Biochemist: A methionine in a loop of the target sits surrounded by nanobody side chains. The target is an RWD domain-containing protein from flowering plants, possibly just one domain of it.

Its sequence is: MIDYAQEQEMEIEALQAILMDEFEEIDASDSGLNTSNRCFQITISPQEEDDEETSKVLLALVFAHTEKYPDEPPLLHVKSLKGISLEHLQALKQKLEEEASENLGMAMIYTLISSAKEWLDETFRQVVVEEVVETTKDDVR

The starting nanobody is: EVQLVESGGGLVQTGDSLRLSCAASGSLSNIRSMAWFRQAPGKQRELVARVFSDGSTHYADFAKVRFTISRDTAKQTVYLQMSSLRPEDTAVYYCAVQDGLINYWGQGTQVTVSS

In silico complex, binder last:
């Protein structure tokens, strides 16, 4: 027998334990989700920048469980806390919604958080201009 | 590295039975659930059955009568016994394991049920 509420509560407890100050319950009116369900926000920075104060970008991932989660997708909203354009937020939201569909049946919020963190790292990686070494200009074909 | 390997798929006729197996290799320290999903051509992957660490189970409506999920905790193995197979059960069947908050997926095994 499936107890959706129990599975959802166990996920919340595990997320709180792992993420600590980066995970918080927020008022549904502040969530952007248009729901009366409990809403949560996770603050996410790129993997190479562990300190939120020094990060050039900072994402908020907001979620709420649906009644039959994880057999249904969660409600998701993404917003920029620092340095992320609307175009990037739209791309990330679409990516996360597609991934949620691929994970139905299993609790997935940590998977989505990890995906968002990896996406931020790849998308906003500060690339110091590598020296363009001209040792073999014809090797690439 | 955790790997899931499914076996037991194949070509069978309507009404036949099959037993799928999925063995997990690698270090899994906090298995919360093990599950079978399936994906037919052109459709989204869907849950078939799940077994939780306490032994409780959940089945999709189409599977409740004809399929049984079970596991061998000593071998980190989950099974799906499928009975009274129908052509609409034709799909790739995937094993999945939830270890803590991390989900692992197998590569899938083909089940084809002919008329």

How do they meet?

Structural biologist: All structures and binding outcomes here are computational estimates, with no measurement behind them. Numbering runs sequentially along each chain, without an antibody scheme. That methionine is target Met106, contacted by binder Phe37, Ala96, Gln98, Asn103 and Trp105. In the binding loops, Leu101 of CDR3 rests against the target's helices, and Arg50 of CDR2 forms a salt bridge with target Glu7. This design is our first reference.

Biochemist: What does Q98W do in CDR3?

Structural biologist: It is predicted to bind far worse. The glutamine lies against target Met106, and with tryptophan the complex cannot be placed reliably. The large ring may simply not fit there.

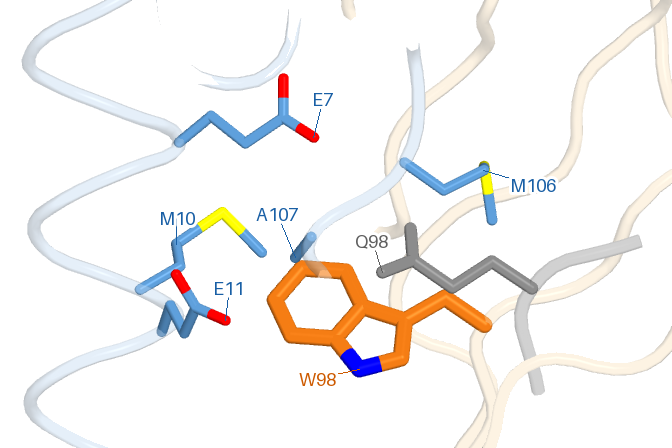
Q98W, with the old side chain gray, the new one orange, and target residues including Met106 and Ala107 blue. The close-ups each come from a single predicted structure, whose polar contacts are dashed; only those that persist from model to model count as bonds in the text.

Biochemist: And R32H, in CDR1?

Structural biologist: That is computed to be favorable and becomes the reference. Arginine only grazes target Met10, whereas histidine settles against it, perhaps because a compact ring suits that surface. Elsewhere, binder Leu47 gains contact with target Gly105, binder Arg50 meets target Met106, and binder His58 hydrogen-bonds to target Asp71.

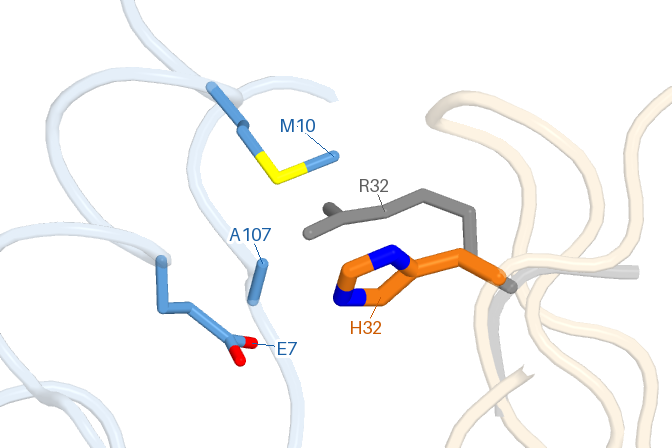
R32H beside target Glu7, Met10 and Ala107.

Biochemist: What about L101M+N103E, both in CDR3?

Structural biologist: This mutant is predicted to bind far worse. In the reference, binder Leu101 lies against target Glu11, Ala14, Leu15, Ile18 and Tyr110, while binder Asn103 touches target Met106 and hydrogen-bonds to the backbone of target Ala107. Both sites change and no dependable arrangement emerges, so I cannot divide the blame.

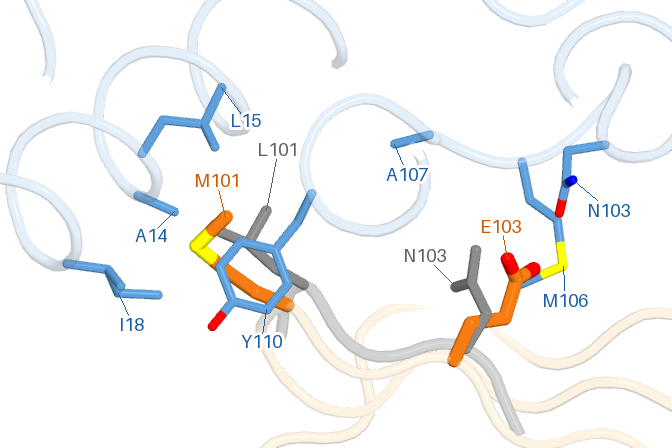
L101M+N103E laid onto the reference pose, near target Ile18, Met106, Ala107 and Tyr110.

Biochemist: How does N30R+H58Y fare?

Structural biologist: It is computed to be strongly unfavorable. Position 30, in CDR1, makes no consistent target contact either way. In CDR2, tyrosine keeps the histidine's contact with target Ile2 but loses its hydrogen bond to target Asp71, and binder Arg50 leaves target Met106. The bulkier ring may disturb its neighbors, though neither mutation is isolated.

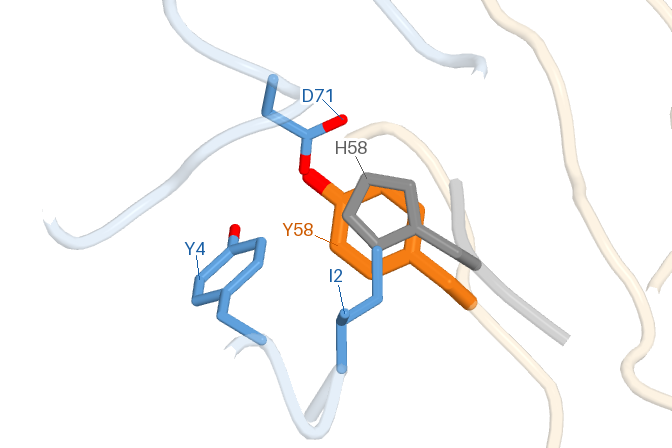
H58Y with target Ile2, Tyr4 and Asp71.

Biochemist: What happens with N103H?

Structural biologist: The nanobody is predicted to bind far worse. Yet histidine keeps the contact with target Met106 and the bond to the target's Ala107 backbone, and adds a hydrogen bond to target Thr111. The contacts don't explain the loss.

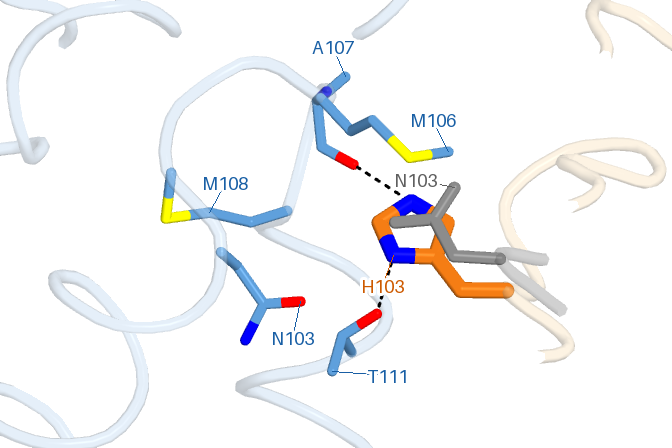
Binder N103H among target Met106, Ala107 and Thr111.

Biochemist: And L101M by itself?

Structural biologist: It is computed to be unfavorable. Methionine keeps the hydrophobic partners but loses target Glu11. The backbones of binder residues 101 and 103 now hydrogen-bond to target Thr111, and binder Asn103 and Trp105 bond to the target's own Asn103. Meanwhile, binder His32, Leu47 and Phe52 lose target Met10, Gly105 and Ile2, respectively. The longer, flexible side chain may shift the nanobody, trading packing for polar contacts.

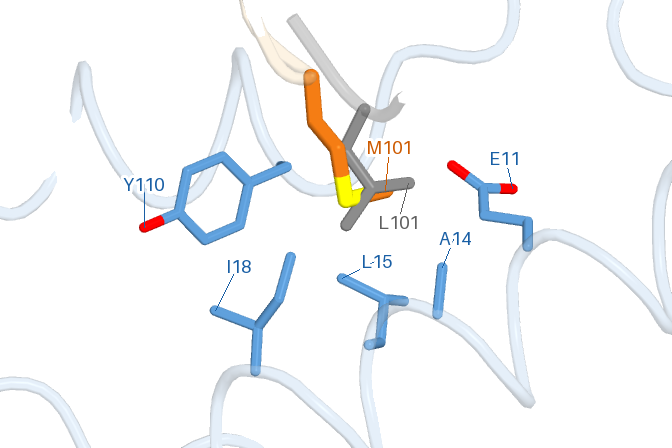
L101M against target Glu11, Ala14, Leu15, Ile18 and Tyr110.

Biochemist: What comes of H58T+L101I?

Structural biologist: The pair is predicted to bind better, and both mutations enter the reference. Threonine gives up the bond to target Asp71 and touches target Met1 as well as Ile2, so that bond appears dispensable. Isoleucine meets the same residues as leucine. Its branch nearer the backbone might suit this largely hydrophobic patch, but either mutation could supply the gain.

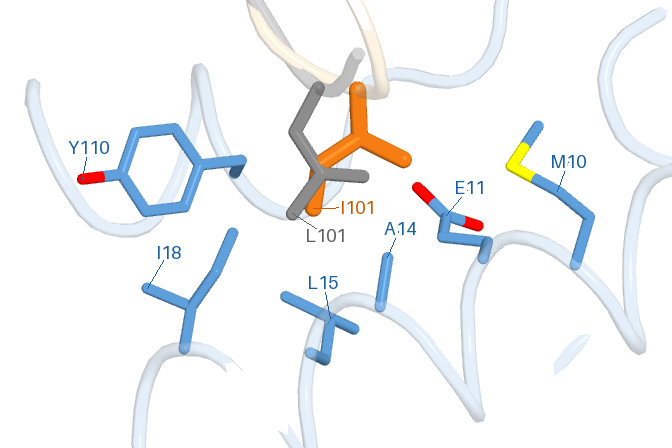
L101I facing target Ala14, Leu15, Ile18 and Tyr110.

Biochemist: Q98H+I101F puts two rings into CDR3. With what result?

Structural biologist: It is computed to be highly unfavorable. Binder Gln98 contacts target Met106 and binder Ile101 covers the helical patch, but the mutant has no trustworthy placement for comparison. Crowding at either site is plausible.

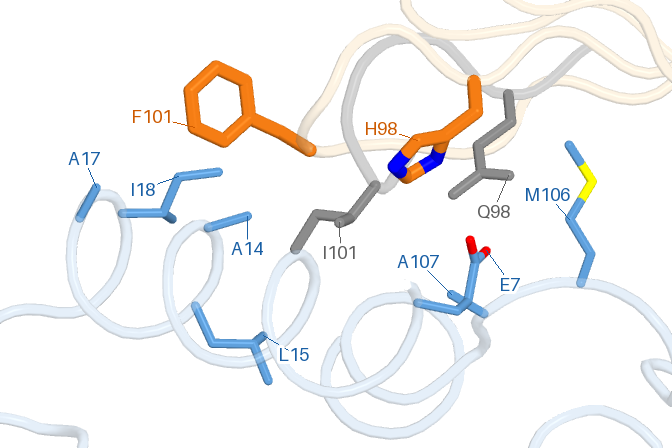
Q98H+I101F near target Ala14, Ile18, Met106 and Ala107.

Biochemist: How does Q98W behave on the present reference?

Structural biologist: Again it is predicted to bind far worse. Replacing the glutamine beside target Met106 leaves no reliable complex in either background, which suggests a local problem with tryptophan.

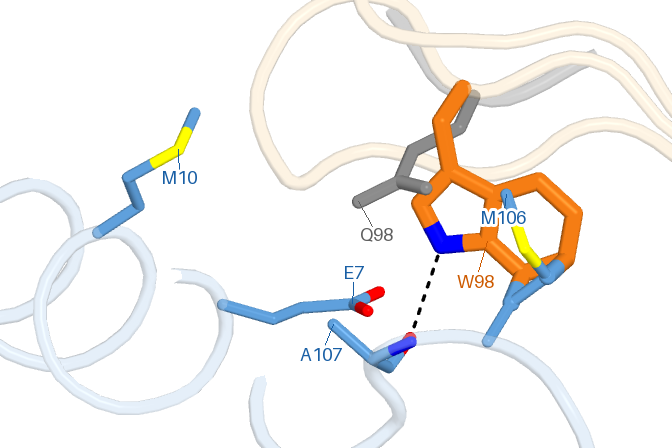
Q98W with target Glu7, Met10, Met106 and Ala107.

Biochemist: What about G100Q, also in CDR3?

Structural biologist: It is computed to be roughly neutral, so glycine stays. Glycine only brushes target Met10, and glutamine skims target Met10 and Ala14. The added side chain seems to find little to hold.

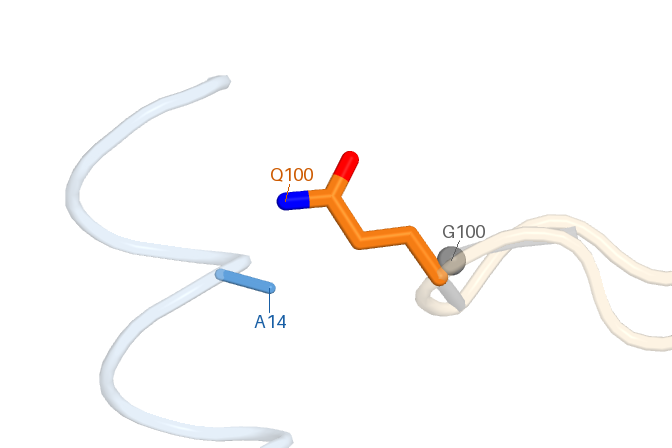
G100Q next to target Ala14.

Biochemist: And H32K, back in CDR1?

Structural biologist: This mutant is predicted to bind worse. In the current reference, histidine both rests on target Met10 and hydrogen-bonds to target Glu7. Lysine keeps only the methionine contact. Like the original arginine, it is long and positive, so the ring's geometry probably matters more than a charge opposite the glutamate.

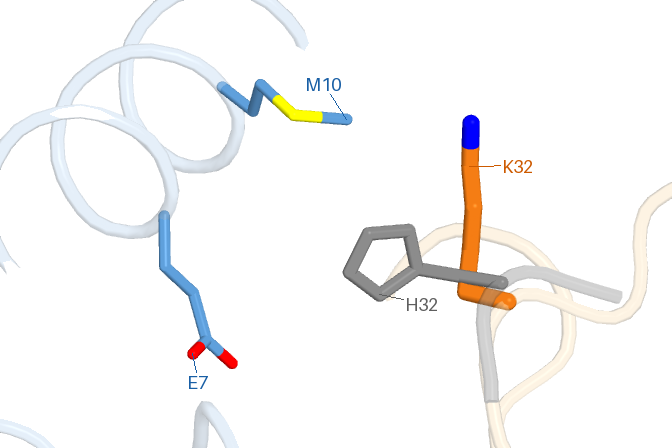
H32K beside target Glu7 and Met10.

Biochemist: What does S33L do, one position along?

Structural biologist: It is predicted to bind far better and becomes the reference. Serine scarcely reaches target Met106, while leucine presses against it, plausibly burying more of that hydrophobic side chain. The surroundings adjust too. Binder Arg50 switches its salt bridge from target Glu7 to Asp71 and leans on target Gly105, binder His32 lies closer against target Glu7, and binder Arg50 and Gln98 give up their packing with target Met106.

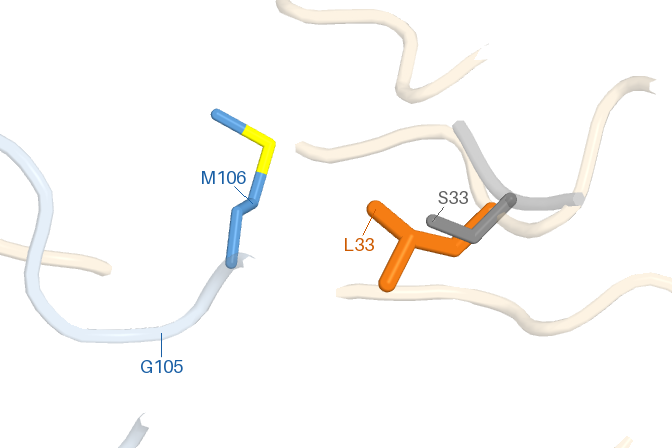
S33L with target Gly105 and Met106.

Biochemist: How about R50N+I102V, in CDR2 and CDR3?

Structural biologist: Together they are computed to be unfavorable. Asparagine preserves the hydrogen bond to the target's Gly105 backbone, but loses the packing there and the salt bridge to target Asp71. Valine, like isoleucine, contacts target Tyr110. Losing the charge pair is a likely cause, although the smaller valine may contribute.

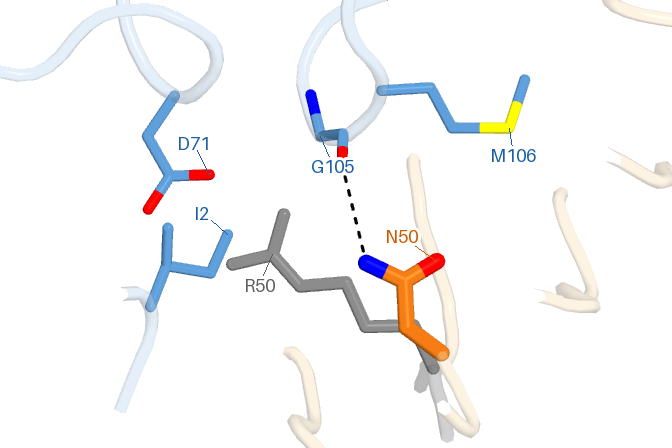
R50N near target Ile2, Asp71, Gly105 and Met106.

Biochemist: And R50I+T58D, both in CDR2?

Structural biologist: That mutant is predicted to bind far worse, with no credible docked arrangement. Isoleucine cannot reproduce arginine's polar bonds to target Asp71 and Gly105. Binder Thr58 by now only grazes target Ile2, and an aspartate there might repel target Asp71. The two effects can't be separated.

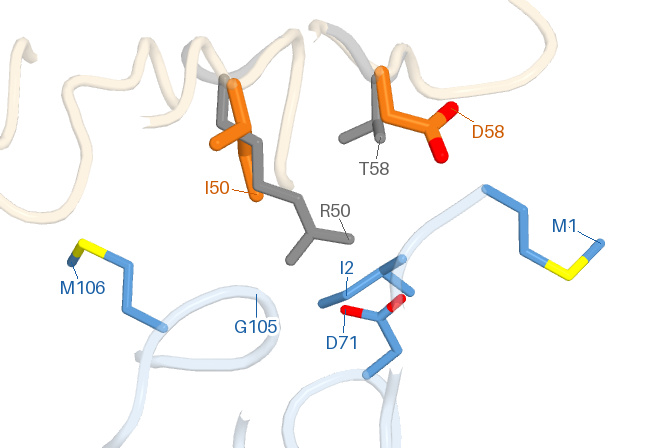
R50I+T58D laid onto the reference pose, near target Ile2, Asp71 and Gly105.

Biochemist: What is the outcome for R50N+N103L?

Structural biologist: It is computed to be strongly unfavorable, and its placement is uncertain. Asparagine cannot replace the salt bridge to target Asp71, and leucine's side chain cannot hydrogen-bond to the target's Ala107 backbone. The loss exceeds that of R50N+I102V, which points toward N103L without isolating it.

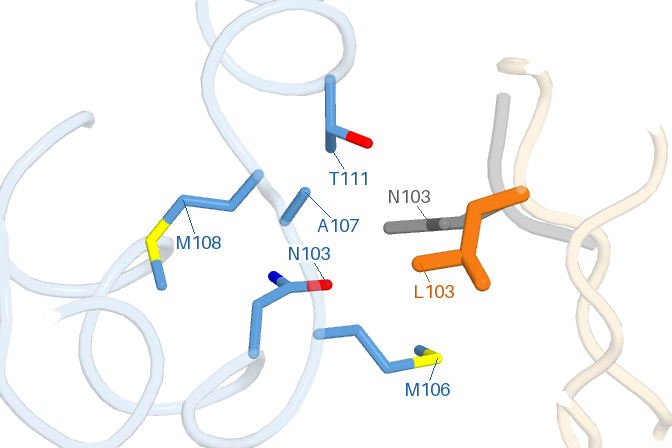
Binder N103L laid onto the reference pose, near target Met106, Ala107 and Thr111.

Biochemist: Which design comes out best overall?

Structural biologist: The one carrying R32H+S33L+H58T+L101I, which is predicted to bind far better than the start, with a confidently modelled interface.

Its sequence is: EVQLVESGGGLVQTGDSLRLSCAASGSLSNIHLMAWFRQAPGKQRELVARVFSDGSTTYADFAKVRFTISRDTAKQTVYLQMSSLRPEDTAVYYCAVQDGIINYWGQGTQVTVSS

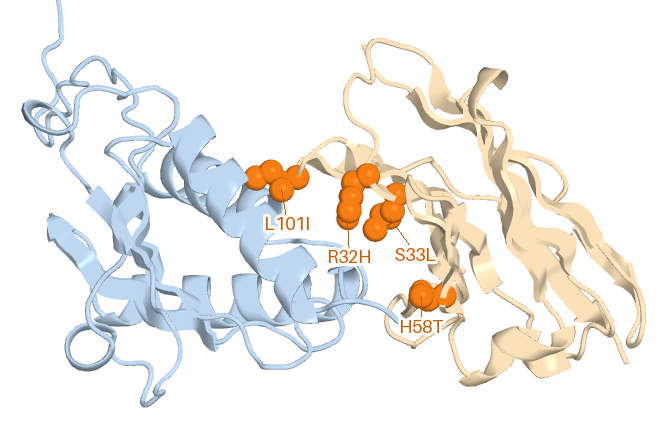
The final complex, with the target pale blue, the binder pale orange and side chains that differ from the start as orange spheres.

Biochemist: So what does this target want from a binder?

Structural biologist: The predictions favor a hydrophobic enclosure for target Met106, built from binder Leu33, Phe37, Ala96 and Trp105. They also favor a branched aliphatic residue at binder position 101 against target Ala14, Leu15, Ile18 and Tyr110, with binder Ile102 alongside on that tyrosine.

Around these patches, they favor specific polar partners: binder His32 for target Glu7 and Met10, binder Arg50 for target Asp71 and the Gly105 backbone, and the amides of binder Gln98 and Asn103 for the target's Ala107 backbone. Framework Gln44 and Arg45 add bonds to target Ser101 and Glu102.

On the binder, the predictions argue against tryptophan at 98, methionine at 101, histidine at 103 and long positive side chains at 32. Every mutant replacing Arg50 or Asn103 is predicted to bind worse, though most carry a second mutation. Extra hydrogen bonds are no guarantee of improvement, and the clearest computed gain comes from filling the space beside target Met106 with leucine.